Designing a minibinder for a PIN domain protein

An exposed β-strand poses a particular chemical problem: its backbone can already hydrogen-bond with water, so a binder must replace those bonds while fitting the oily and charged side chains nearby. Here that strand belongs to a PIN domain-containing protein from Streptosporangiaceae, and the binder is a 63-residue miniprotein. Every structure and outcome below is computed, and nothing has been measured.

Target sequence: MTLPPLILDTGILTELGRGDLNLMEMIARWDEQGQPMVISAVAIAAASRDYGSKDSADLLLGITTMDQITVAGLREAEHGVVLASALNQTGLDWGDAHVAALADTSVCPILTLDGSQWTQAARAFDEPLHIIEIADPPDH

Starting binder: MKIRITKDGDLVLIKAPLTKELIDNFIELVKFLFSPEMLEFLKDLDGGVEIDIEEEIKKRLKR

In the starting model, the binder's second strand and its flanking loops pair with the target backbone from Leu129 to Ala135. The binder's first helix covers a neighbouring surface that includes target Leu3, Pro4, Leu6 and Trp30. Each mutant is built on the current lead, the best binder so far, and compared with it.

1. What does D10S + L11I + P17S + I27G do to the starting design? Prediction: binding is essentially unchanged, and the mutations are not kept. Binder Ser10 retains the backbone bond to target Leu129 and also reaches Arg123, while binder Ile11 occupies the same patch around target Trp118 as leucine. Binder Ser17 gives up target Pro137, and binder Gly27 loses target Gln33 and Gln35. Gains and losses may be cancelling.

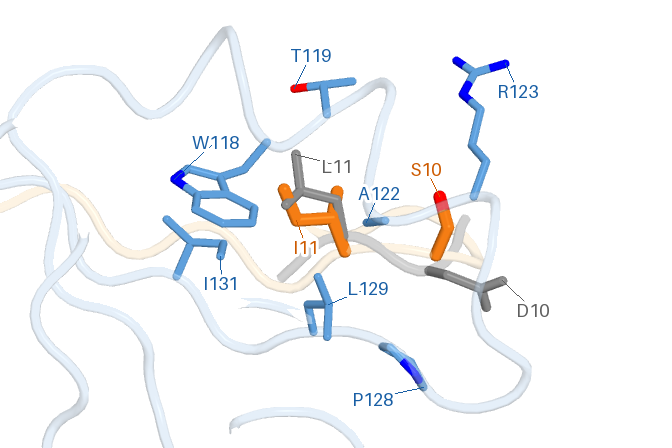
L11I and D10S near target Trp118, Ala122 and Arg123, with old side chains in gray, new ones in orange and target residues in blue. Each close-up shows one of several predicted models, with close polar atoms joined by dashes; some don't hold up in repeat predictions, and the text doesn't count them.

2. How does D10N fare alone? Prediction: it comes out ahead and becomes the current lead. In the loop before the binder strand, Asp10 touches target Ala122 and bonds through its backbone to Leu129. Asparagine keeps both, adds target Glu127 and Pro128, and hydrogen-bonds to the backbone of Phe125. A neutral amide that can donate a hydrogen bond probably suits this acidic target loop better than a carboxylate.

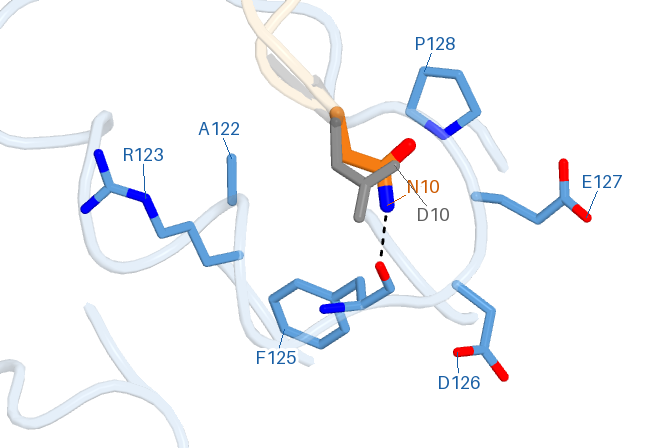
D10N beside target Ala122, Phe125, Glu127 and Pro128.

3. What about K15R, in the binder strand? Prediction: binding is about the same, so lysine stays. Binder Lys15 rests against target Glu133, and arginine adds a salt bridge to it. Competition from water may leave that ion pair with little net value.

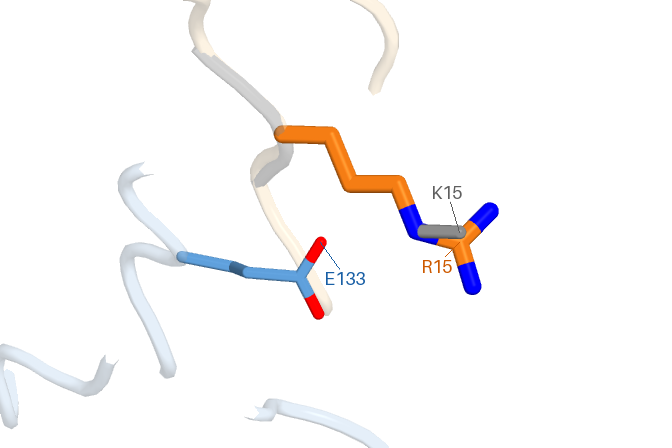
K15R next to target Glu133.

4. What happens with N10D + I14E + F26L + F32M? Prediction: the mutant falls far behind, with no reliable placement on the target. It undoes the asparagine gain, puts a charge where binder Ile14 meets target Ile132, and shrinks binder Phe26, which lies against target Leu6 and Trp30. Binder Phe32 has no consistent contact to lose. The charge is a plausible culprit, but its effect is not isolated.

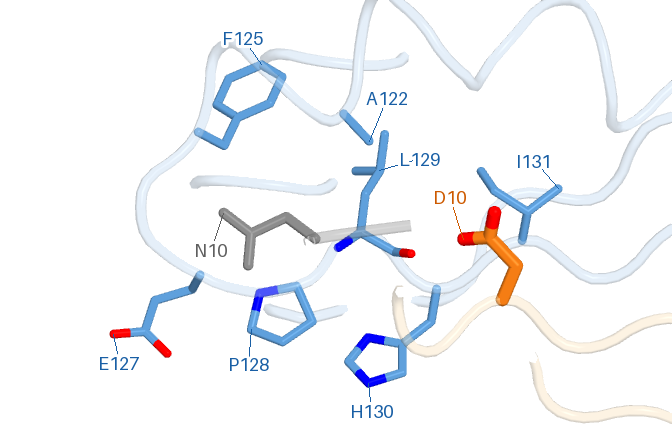
N10D overlaid on the current lead's pose, near target Ala122, Phe125 and Glu127.

5. What is the effect of I14H? Prediction: binding is greatly reduced, and no convincing complex forms. Binder Ile14 sits mid-strand, bonding to the backbone of target Ile131 and Glu133 while its side chain meets Ile132. A polar ring is probably a poor substitute for an aliphatic group here.

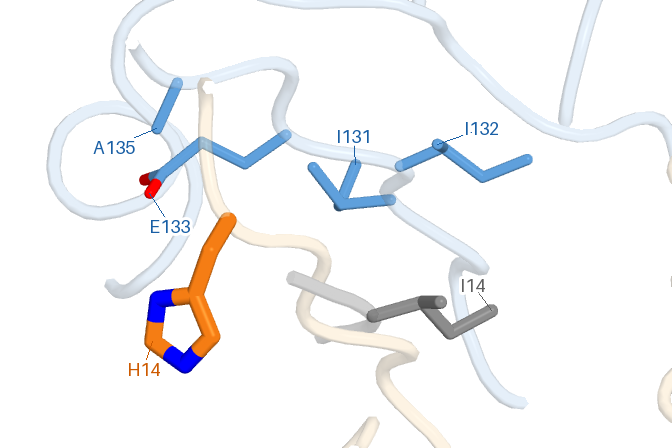
I14H superimposed on the current lead's pose, by target Ile131, Ile132 and Glu133.

6. How does P17F affect the end of the binder strand? Prediction: the modelled interface improves, and this mutant becomes the current lead. Binder Pro17 only grazes the target's tail in the preceding lead, whereas phenylalanine settles against target Pro137 and Pro138. Aromatic faces often stack well on proline rings, which may explain the gain.

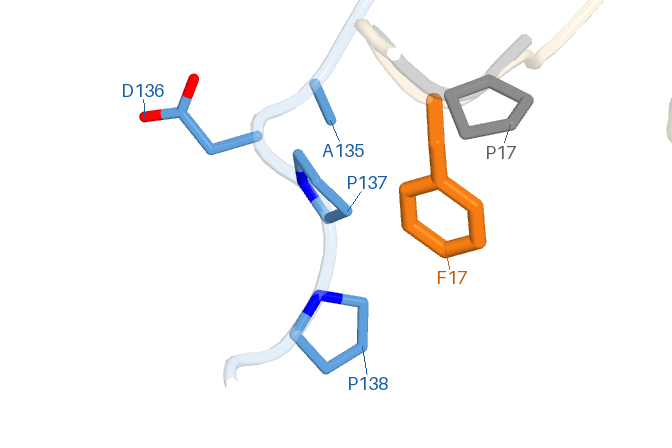
P17F alongside target Ala135, Pro137 and Pro138.

7. And A16P, one position earlier? Prediction: it is very harmful, leaving the binder without a dependable pose. Binder Ala16 makes backbone hydrogen bonds with target Glu133 and Ala135. Proline lacks an amide hydrogen and constrains the chain, so it likely disrupts this pairing.

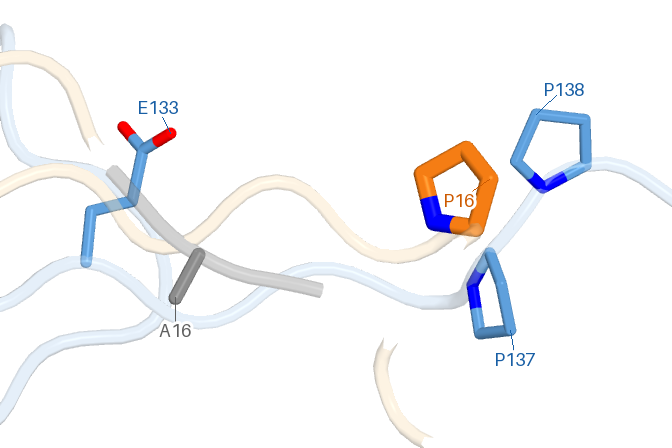
A16P placed on the current lead's pose, near target Glu133, Pro137 and Pro138.

8. What does A16N do at the same spot? Prediction: this mutant also comes out far behind and cannot be placed with confidence. Asparagine retains the amide hydrogen needed to pair with the target, so losing that hydrogen cannot be the whole story. The position may need a small, nonpolar side chain as well.

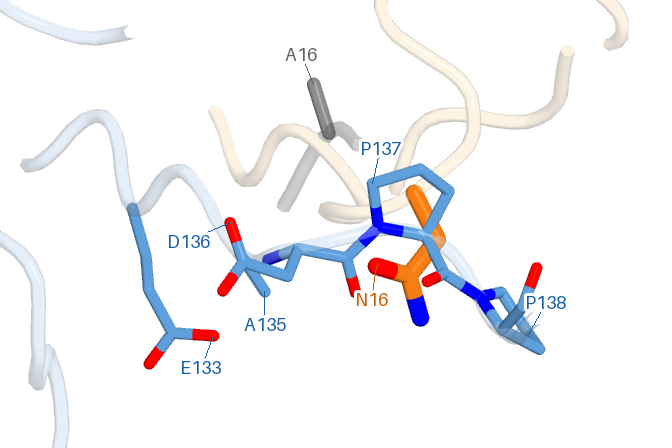
A16N overlaid on the current lead's pose, near target Glu133, Ala135 and Asp136.

9. How does the binder's first helix respond to I23K? Prediction: binding is roughly unchanged, and isoleucine stays. Binder Ile23 lies against target Met26 and Arg29. Lysine keeps Met26 but trades Arg29 for a hydrogen bond to target Asn22 and a salt bridge to Glu25, apparently an even exchange.

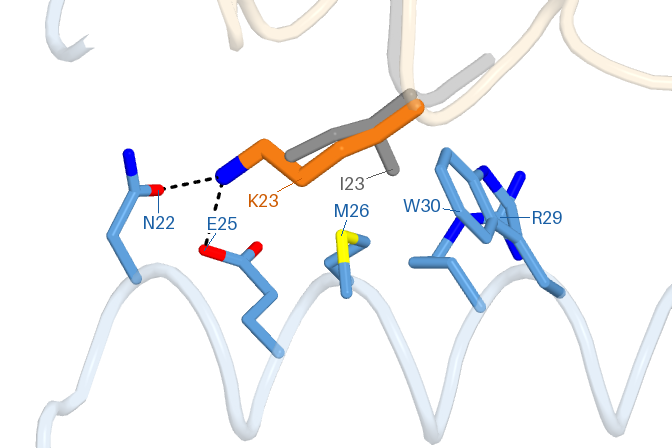
I23K among target Asn22, Glu25, Met26 and Arg29.

10. What follows from L13I? Prediction: it is harmless but no advance, and is set aside. Both isomers reach from the binder strand to target Ile131, and isoleucine also touches Gly115. Small shifts elsewhere, including binder Phe34 losing target Val107, leave the balance intact.

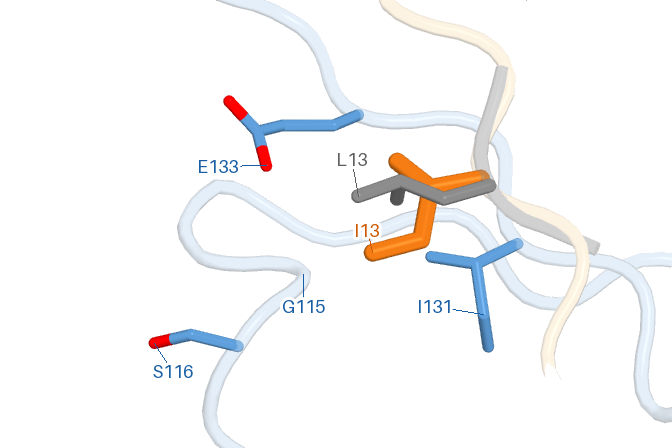
L13I near target Gly115 and Ile131.

11. What about L39I, in the binder's second helix? Prediction: the mutant is level with the current lead, which stands. Binder Leu39 only brushes target His130, and isoleucine makes no lasting contact, so little seems to be at stake here.

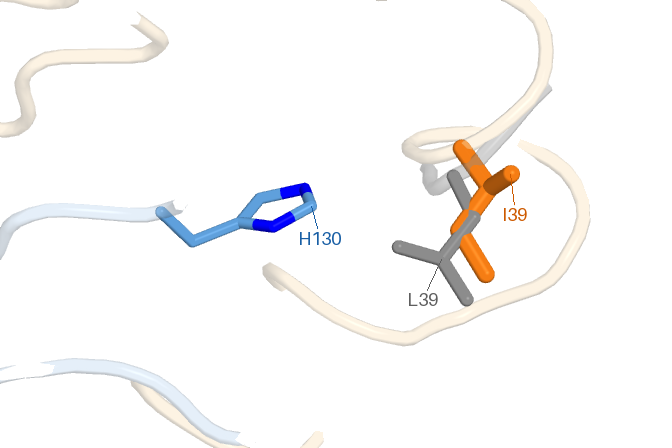
L39I with target His130.

12. How does I27T compare? Prediction: binding is about the same, and the mutation is not adopted. From the binder's first helix, threonine meets target Leu3, Gln33 and Gln35, just as isoleucine does. This partly polar patch seems not to require a large hydrophobic partner.

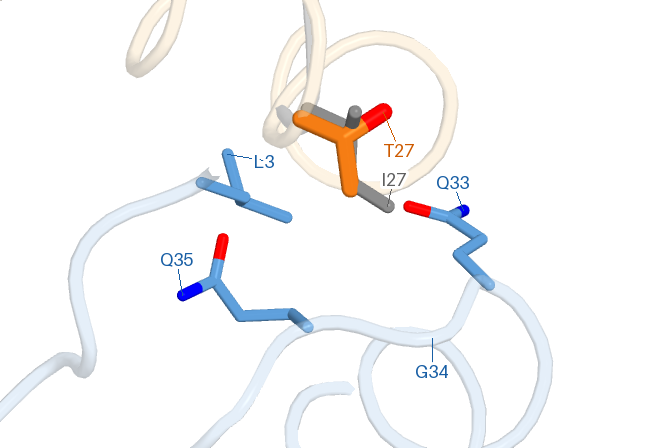
I27T facing target Leu3, Gln33 and Gln35.

13. What does I14V + K15R + F26I + K31R produce? Prediction: binding is improved, and all four mutations pass into the current lead. On the binder strand, Val14 preserves the backbone bonds and the contact with target Ile132, while binder Arg15 forms a salt bridge with target Glu133. On the helix, binder Ile26 keeps target Leu6, Trp30 and Gln35 but releases Ile132, which binder Leu33 now touches. Binder Arg31, like lysine, only skims target Leu3. Smaller side chains may let strand and helix settle together more neatly, but no single mutation can be credited, and K15R alone is neutral in mutant 3.

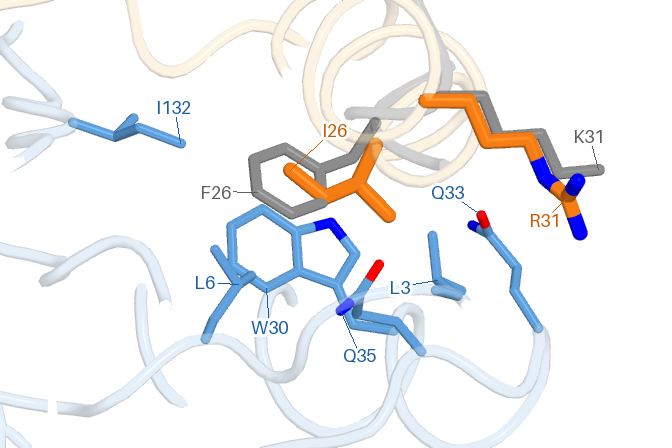
F26I and K31R with target Leu3, Leu6, Trp30 and Ile132.

14. What happens with L11I + A16Q + I26A + V30I? Prediction: the modelled interface deteriorates sharply, and the binder sits differently. Binder Ile11 leaves the patch around target Trp118 and takes over the backbone bonds to Ile131 and Glu133, suggesting that the strand has slipped by three residues. Binder Gln16 loses its strand pairing and moves to target Pro137. Binder Ala26 makes no stable contact, and binder Ile30 shifts from target Leu3 and Pro4 to Ile132. Earlier results cast suspicion on A16Q, though the blame cannot be apportioned.

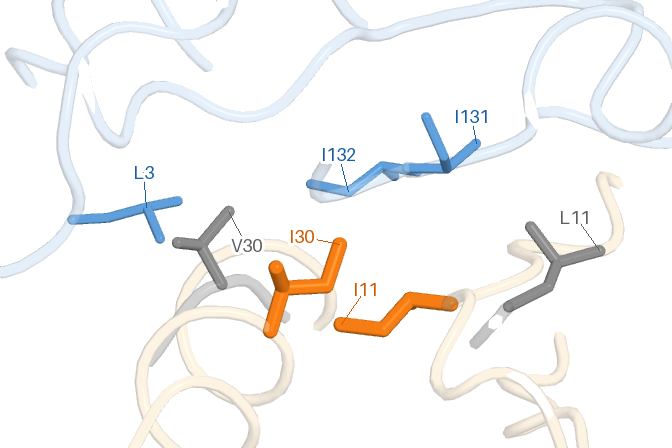
L11I and V30I near target Leu3, Ile131 and Ile132, with the current lead laid onto the mutant's pose.

15. How does A16P behave in the updated lead? Prediction: again it comes out far behind, with no trustworthy binding mode. Binder Ala16 still pairs with target Glu133 and Ala135 in the current lead, and proline presumably interferes as before.

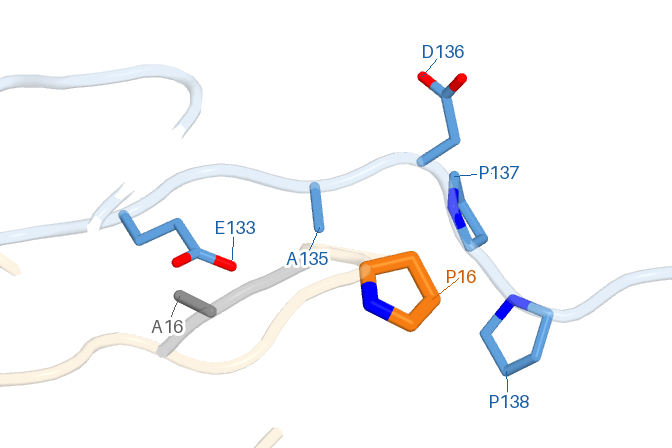
A16P superimposed on the current lead's pose, beside target Glu133 and Ala135.

16. What about A16P + F17E + R31M + L45F? Prediction: binding is greatly reduced, and the binder's position is uncertain. A16P alone is enough to do this. F17E also removes the ring lying against target Pro137 and Pro138, while binder Arg31 and the loop residue Leu45 have little or no target contact to lose.

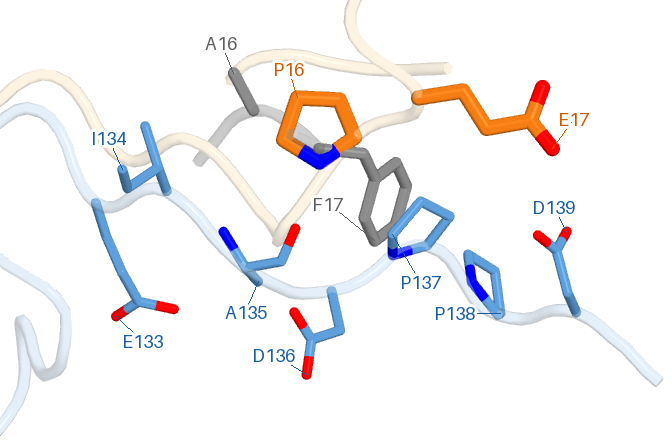
F17E and A16P placed on the current lead's pose, along target Glu133 to Asp139.

17. What does F34Y, which adds a hydroxyl, do? Prediction: it is strongly harmful. Binder Phe34, on the first helix, nestles among target Pro4, Val107, Pro109 and His130. Tyrosine hydrogen-bonds to the backbone of Val107 but loses His130, and binder Ile27 parts from target Gln35. Accommodating the hydroxyl may displace the ring, although these modest changes do not fully explain so large a drop.

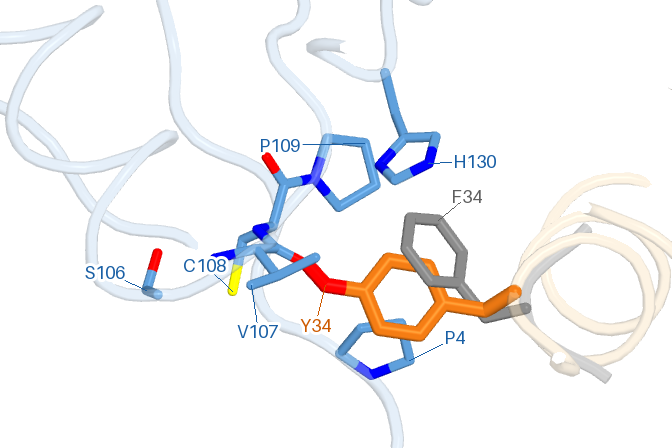
F34Y among target Pro4, Val107, Pro109 and His130.

18. How does V30M fare, a helical turn away? Prediction: it comes out about even, so valine remains. Binder Val30 touches target Leu3 and Pro4, and methionine extends further to Leu6, Gln35 and Pro109. The cost of ordering a flexible side chain may offset that reach.

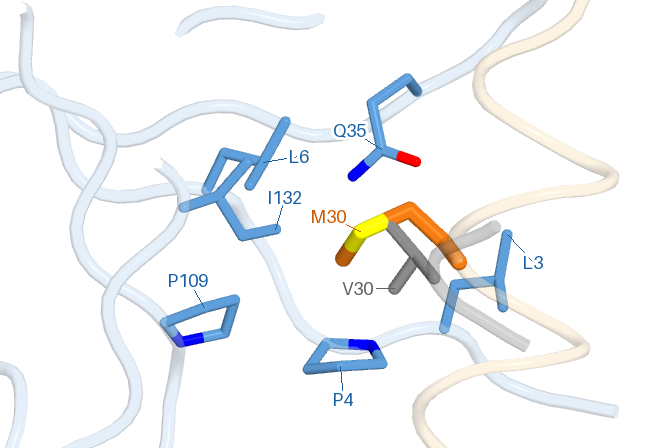
V30M with target Leu3, Pro4, Leu6, Gln35 and Pro109.

19. What is the effect of I27V? Prediction: binding is effectively unchanged, and the current lead stands. Valine keeps isoleucine's contacts with target Leu3, Gln33 and Gln35, which fits the tolerance seen with threonine.

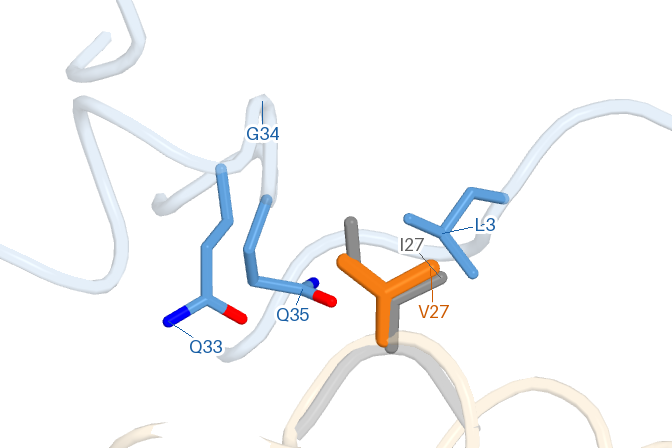
I27V beside target Leu3, Gln33 and Gln35.

The best design overall is mutant 13, which carries D10N + I14V + K15R + P17F + F26I + K31R relative to the start. It comes out far ahead of the starting binder in the prediction, and its interface is modelled with confidence.

Final binder: MKIRITKDGNLVLVRAFLTKELIDNIIELVRFLFSPEMLEFLKDLDGGVEIDIEEEIKKRLKR

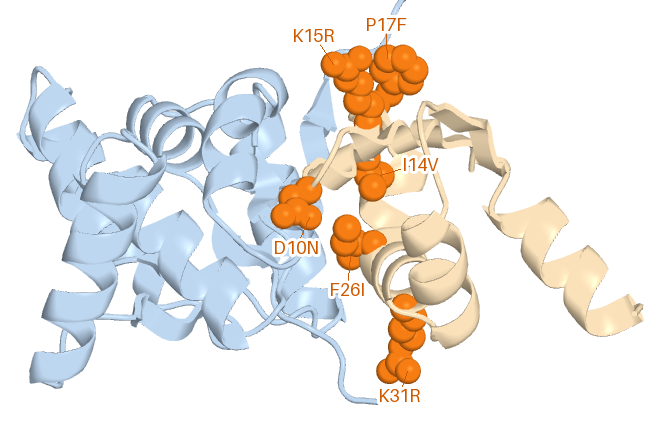
The final complex, with the target in pale blue, the binder in pale orange and side chains that differ from the start as orange spheres.

What does this target want from a binder? The predictions favor a strand that pairs with target Leu129 to Ala135 through the backbone of binder positions 10, 12, 14, 16 and 18. Along it, they favor asparagine at 10 for the target's acidic loop, aliphatic residues at 11, 13 and 14, alanine at 16, and an aromatic ring at 17 against the target's prolines.

On the binder helix, the predictions favor hydrophobic side chains at 26 and 30 and phenylalanine at 34, while positions 23 and 27 tolerate some polarity. Extra salt bridges alone bring no clear predicted gain. The changes to avoid are a polar or charged residue at binder position 14, proline or a larger polar side chain at 16, and tyrosine at 34.